User: The target is a PilZ domain protein from Tsuneonella: MADERSEQRHPLDVWGYYRTSSGGKREVPIKDLSETGCRFYDKFSSLLPDMQISLRIETLGPFPATVRWQEDGYVGVEFEHRLYGPTFDHIRLRLSRQST
The starting antibody Fv is: VH: QVQLPESGPRLVKPSETLSLTCSVSGESITSANNLWTWIRQHPGKGLEWIGNINTGLSTFYSPSLKTRLTISIDTSKNQFYLRLNSATAADTAVYYCARIRRYYDDEIGDLIYEAVWGQGTTVTVSS VL: DIVMTQSPLSLPVTPGEPASISCRSSQSLLSVSGYTYLDWYLQKPGQSPQLLIYLASNRASGVPDRFSGSGSGTYFTLKISRVEAEDVGVYYCMQTLTSTDTFGQGTKVEIK

Reply: Every structure and change in binding here is a prediction, not a measurement.

User: Numbering each chain sequentially, with H: and L: marking the antibody's heavy and light chains, which way does H:asparagine 54 to aspartate push binding?

Reply: Sharply downward, by prediction. In CDR-H2, H:Asn54 hydrogen-bonds to the target's Gln70 and Lys43 backbone and rests against Phe44 and Ser45. The variant cannot be placed reliably, perhaps because aspartate cannot donate hydrogen bonds as the amide does.

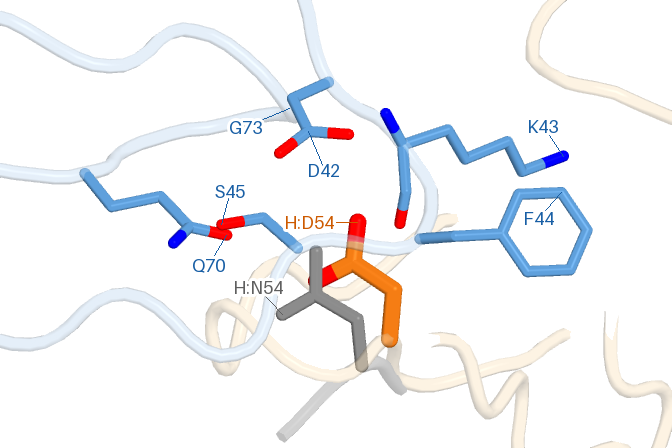
H:asparagine 54 (gray) to aspartate (orange), overlaid on the earlier pose, with target Lys43, Phe44, Ser45 and Gln70 in blue. Each close-up shows one of several predicted models, with close polar atoms joined by dashes; the text counts only contacts that most of the models share.

User: Is H:glycine 56 to alanine predicted to strengthen binding?

Reply: No, it appears comparable. This CDR-H2 position keeps its backbone hydrogen bond to Ser45 and adds contacts with Ser46 and Gln70. However, H:Asn54 lets go of Ser45 and Gln70, which may cancel the gain.

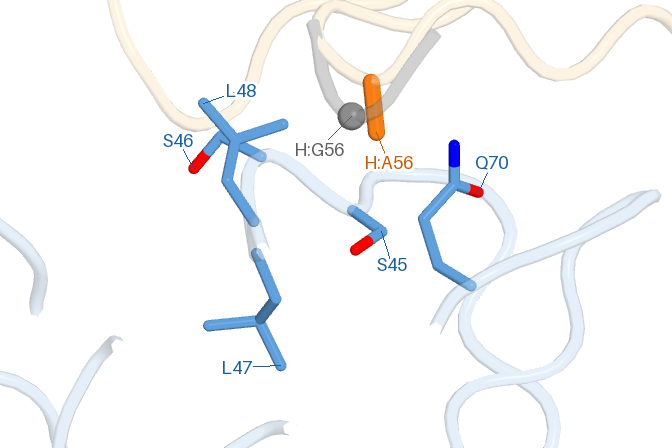
H:glycine 56 to alanine, near target Ser45, Ser46 and Gln70.

User: With L:serine 33 to asparagine, would binding suffer?

Reply: No, it is predicted to improve, and this candidate becomes the current lead. Both residues lie against Trp15 from CDR-L1, so the contacts leave the gain unexplained.

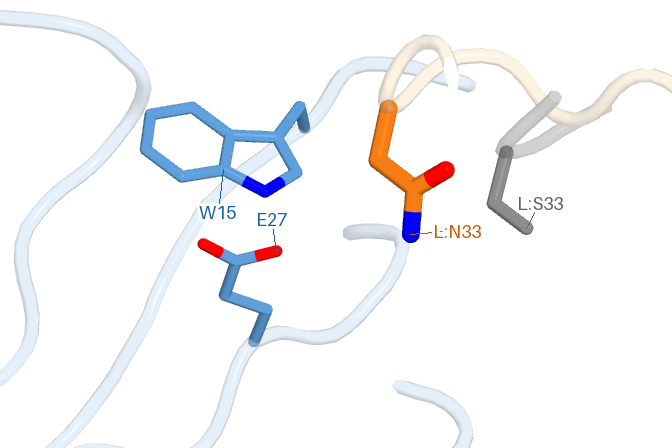
L:serine 33 to asparagine, near target Trp15 and Glu27.

User: Does H:glycine 56 to lysine make a weaker or stronger partner?

Reply: Far weaker, the prediction says. Glycine bonds backbone to backbone with Ser45, whereas lysine yields no trustworthy arrangement. Since alanine is tolerated, the spot probably accepts a methyl group but not a long, charged chain.

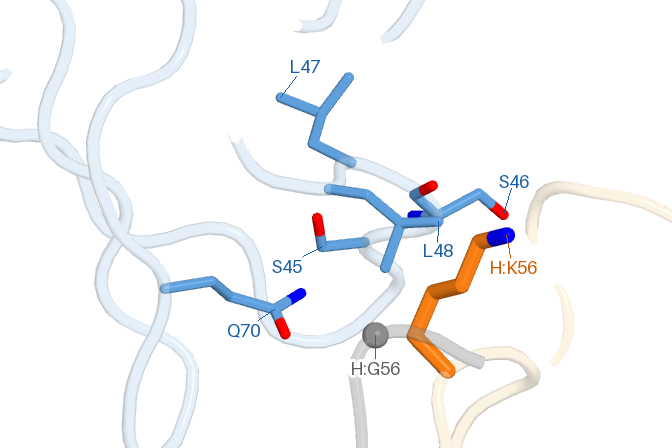
H:glycine 56 to lysine, near target Ser45, Ser46 and Gln70.

User: Where does L:asparagine 33 to methionine push binding?

Reply: Nowhere; predicted binding stays put. Methionine keeps the Trp15 contact and also reaches Glu27, without benefit. Both residues may cover the tryptophan ring better than the smaller serine. Asparagine stays.

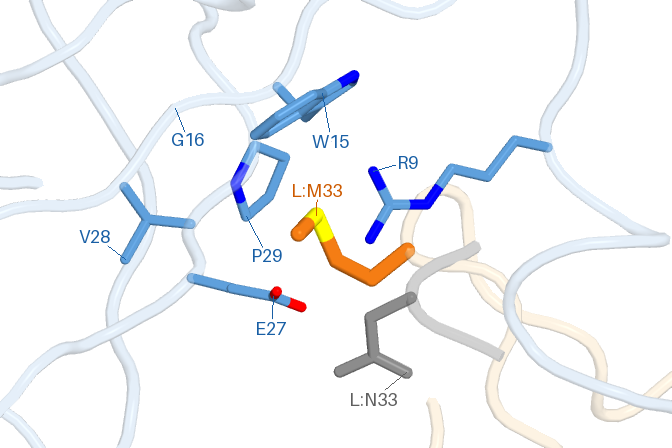
L:asparagine 33 to methionine, near target Trp15 and Glu27.

User: Is the L:tyrosine 35 to arginine candidate predicted to bind more strongly?

Reply: Yes, it appears to, and it becomes the current lead. The CDR-L1 tyrosine only grazes Glu27, while arginine forms a salt bridge with it. Pairing those charges seems to outweigh a lost hydrogen bond between H:Asn54 and the Ser45 backbone.

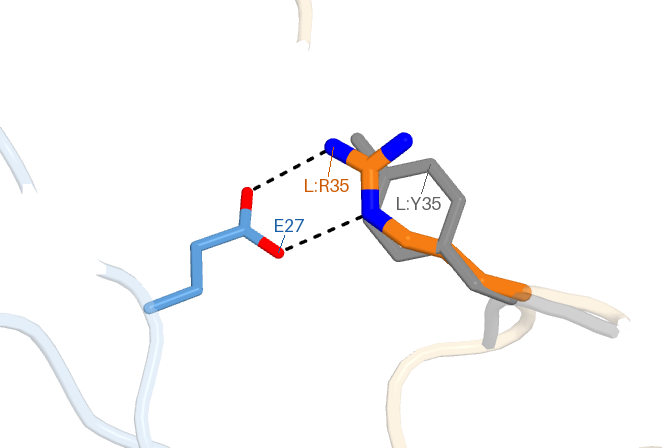
L:tyrosine 35 to arginine, near target Glu27.

User: Would H:arginine 102 to glutamine hurt binding?

Reply: No, modelled binding improves, and the swap joins the current lead. This CDR-H3 residue still leans on Phe44 and now hydrogen-bonds to Arg26 through both backbone and side chain. Removing a positive charge beside Arg26 plausibly lets the two approach.

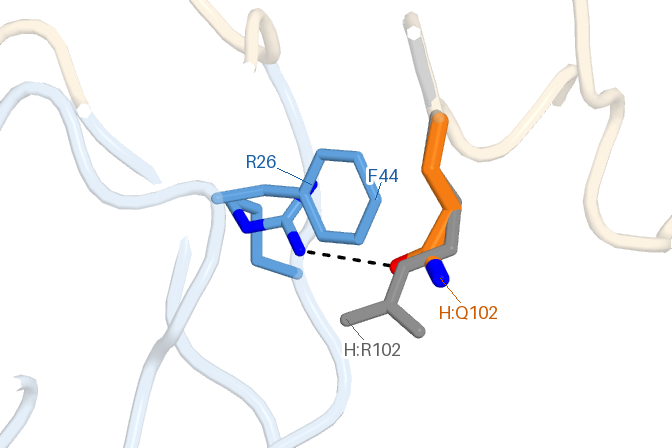
H:arginine 102 to glutamine, near target Arg26 and Phe44.

User: On this lead, does H:glycine 56 to alanine give a weaker or stronger partner?

Reply: Neither, by prediction, so glycine stays. Alanine again keeps the Ser45 bond, touches Ser46 and gains a backbone bond to Gln70, while H:Asn54 loses its own bond to Gln70. L:Ser31 also gains a hydrogen bond to Trp15, without tipping the balance.

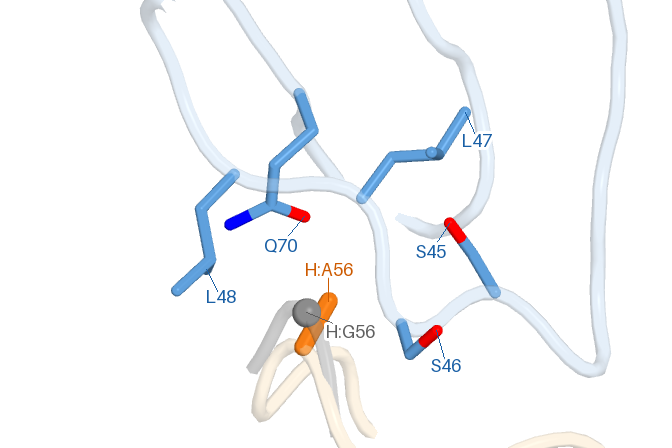
H:glycine 56 to alanine, beside target Ser45, Ser46 and Gln70.

User: In which direction does H:aspartate 106 to glutamate move binding?

Reply: Computed binding stays level, and aspartate remains. Either acid in this CDR-H3 position forms a salt bridge with Arg19, suggesting that the extra reach is unnecessary.

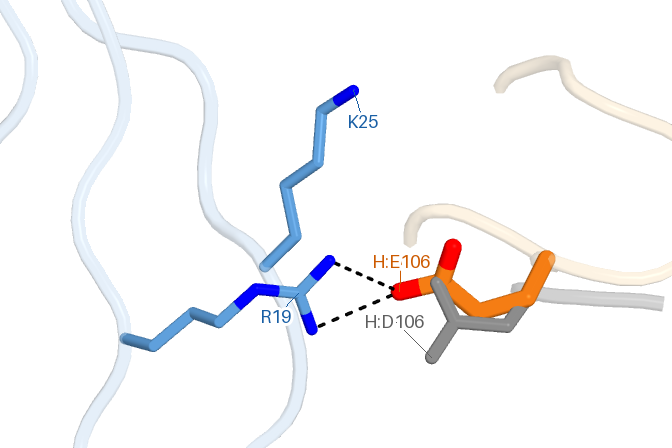
H:aspartate 106 to glutamate, near target Arg19 and Lys25.

User: Is H:alanine 32 to proline expected to tighten binding?

Reply: No, it looks comparable and is not kept. Both residues merely brush Ser46 from CDR-H1, so proline's rigid ring probably has little to influence.

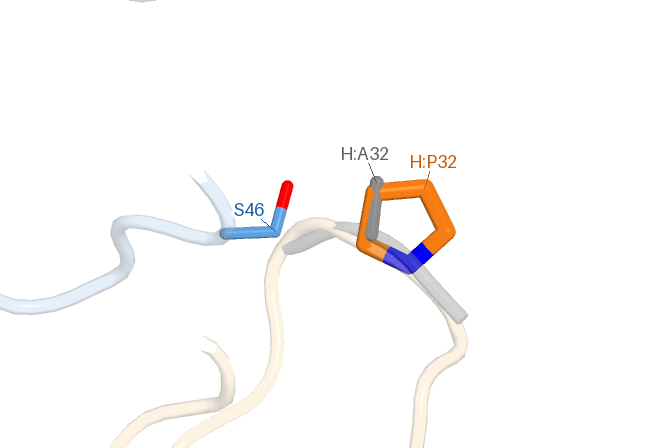
H:alanine 32 to proline, near target Ser46.

User: Would binding suffer from H:glutamine 102 to glutamate?

Reply: No, it is predicted to hold steady, and glutamine stays. The side-chain hydrogen bond to Arg26 becomes a salt bridge, while the backbone bond and Phe44 contact persist. Apparently a neutral hydrogen-bond acceptor serves Arg26 as well as an acid does.

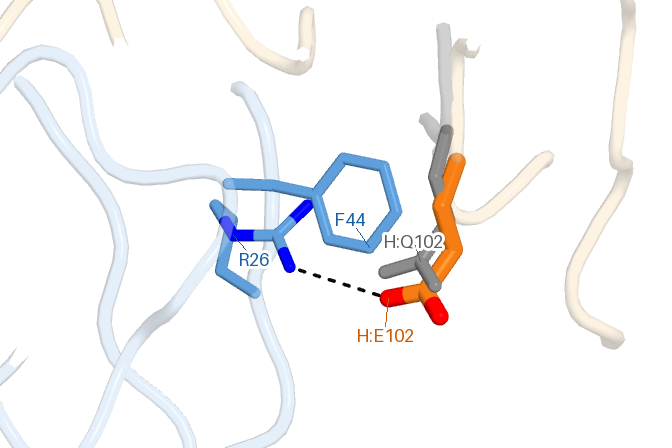
H:glutamine 102 to glutamate, near target Arg26 and Phe44.

User: Is the L:aspartate 101 to arginine candidate a weaker or stronger partner?

Reply: Much weaker, as modelled. The CDR-L3 aspartate forms a salt bridge with Lys43, whereas arginine puts a positive charge beside it, probably repelling it. H:Asn52 and the L:Ser99 backbone also lose their hydrogen bonds to Lys43, and a new one from the L:Thr98 backbone does not compensate.

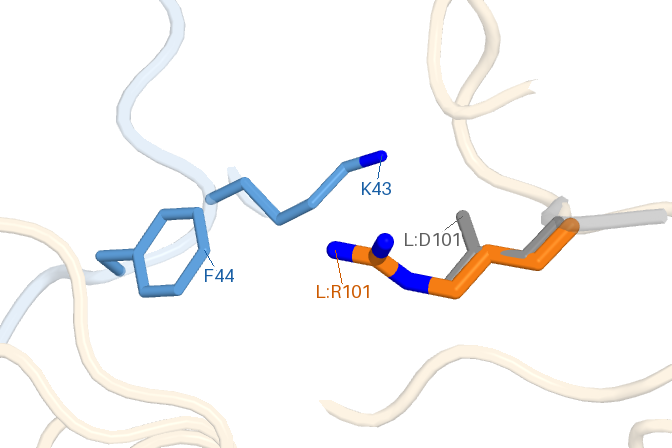
L:aspartate 101 to arginine, near target Lys43 and Phe44.

User: Which way does H:serine 58 to asparagine push binding?

Reply: Downward, by prediction. The CDR-H2 serine hydrogen-bonds to Gln70 and the backbones of Asp72 and Gly73. Asparagine keeps these bonds and adds one to the Glu71 backbone, but neither it nor H:Phe60 now nestles against Asp72. Despite gains elsewhere, H:Asn52 loses its bond to Lys43 and H:Asn54 its bond to Gln70. The larger side chain may unsettle a close fit.

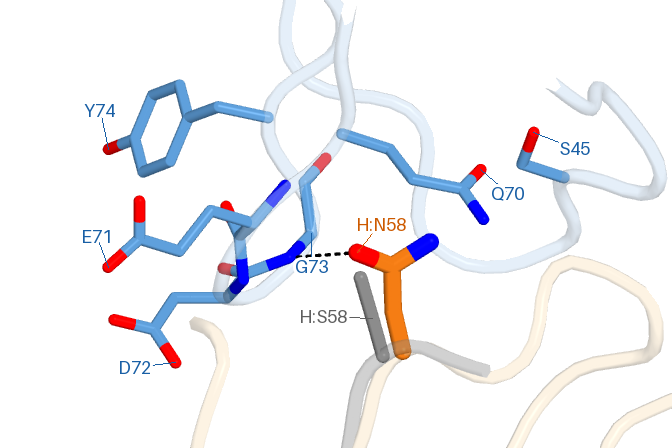
H:serine 58 to asparagine, near target Gln70, Glu71, Asp72 and Gly73.

User: Is H:asparagine 33 to aspartate predicted to give stronger binding?

Reply: No, it appears similar, so asparagine remains. Its hydrogen bond from CDR-H1 to Arg26 becomes a salt bridge. The cost of stripping water from the acid may offset the added attraction.

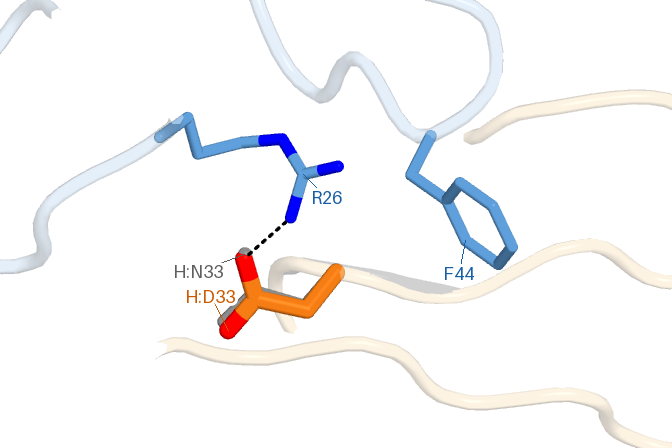
H:asparagine 33 to aspartate, near target Arg26 and Phe44.

User: Would L:tyrosine 37 to histidine harm binding?

Reply: No, it is expected to hold steady, and tyrosine stays. This CDR-L1 tyrosine only skims Trp15, and histidine makes no lasting target contact. H:Asn54 also slips off Ser45, seemingly at little cost.

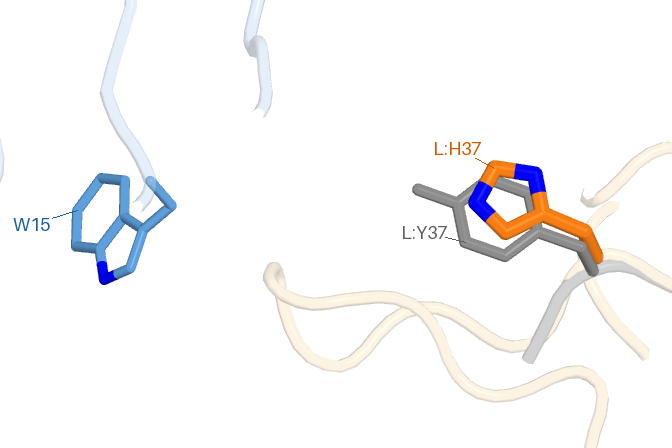
L:tyrosine 37 to histidine, near target Trp15.

User: Which design comes out best?

Reply: The one combining L:serine 33 to asparagine, L:tyrosine 35 to arginine and H:arginine 102 to glutamine. It is predicted to bind far better than the start, with a confidently modelled interface.

Its sequence is: VH: QVQLPESGPRLVKPSETLSLTCSVSGESITSANNLWTWIRQHPGKGLEWIGNINTGLSTFYSPSLKTRLTISIDTSKNQFYLRLNSATAADTAVYYCARIRQYYDDEIGDLIYEAVWGQGTTVTVSS VL: DIVMTQSPLSLPVTPGEPASISCRSSQSLLSVNGRTYLDWYLQKPGQSPQLLIYLASNRASGVPDRFSGSGSGTYFTLKISRVEAEDVGVYYCMQTLTSTDTFGQGTKVEIK

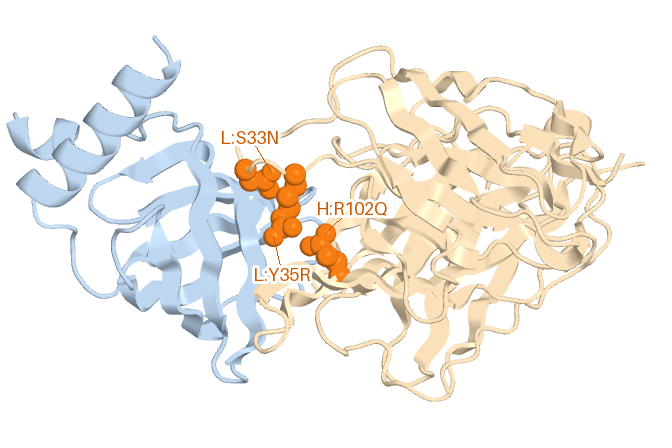
The final complex, with the target pale blue, the binder pale orange and the changed side chains as orange spheres.

User: What does this target want from a binder?

Reply: The predictions favor opposite charges at L:Asp101 for the target's Lys43, L:Arg35 for Glu27 and H:Asp106 for Arg19. Arg26 is served by amides at H:33 and H:102, where acids do no better, and Trp15 by asparagine or methionine rather than serine at L:33.

They also favor a compact CDR-H2 against the Lys43 to Ser46 and Gln70 to Gly73 stretches: asparagine at H:54, glycine or alanine at H:56 and serine at H:58. H:Leu35 and H:Ile100 cover Phe44, and H:Phe60 lies against Tyr41, Lys43, Asp72 and Gly73, though no swap tests these hydrophobic residues.

The predictions argue against positive charge facing Lys43 or Arg26, aspartate at H:54, lysine at H:56 and the extra bulk of asparagine at H:58.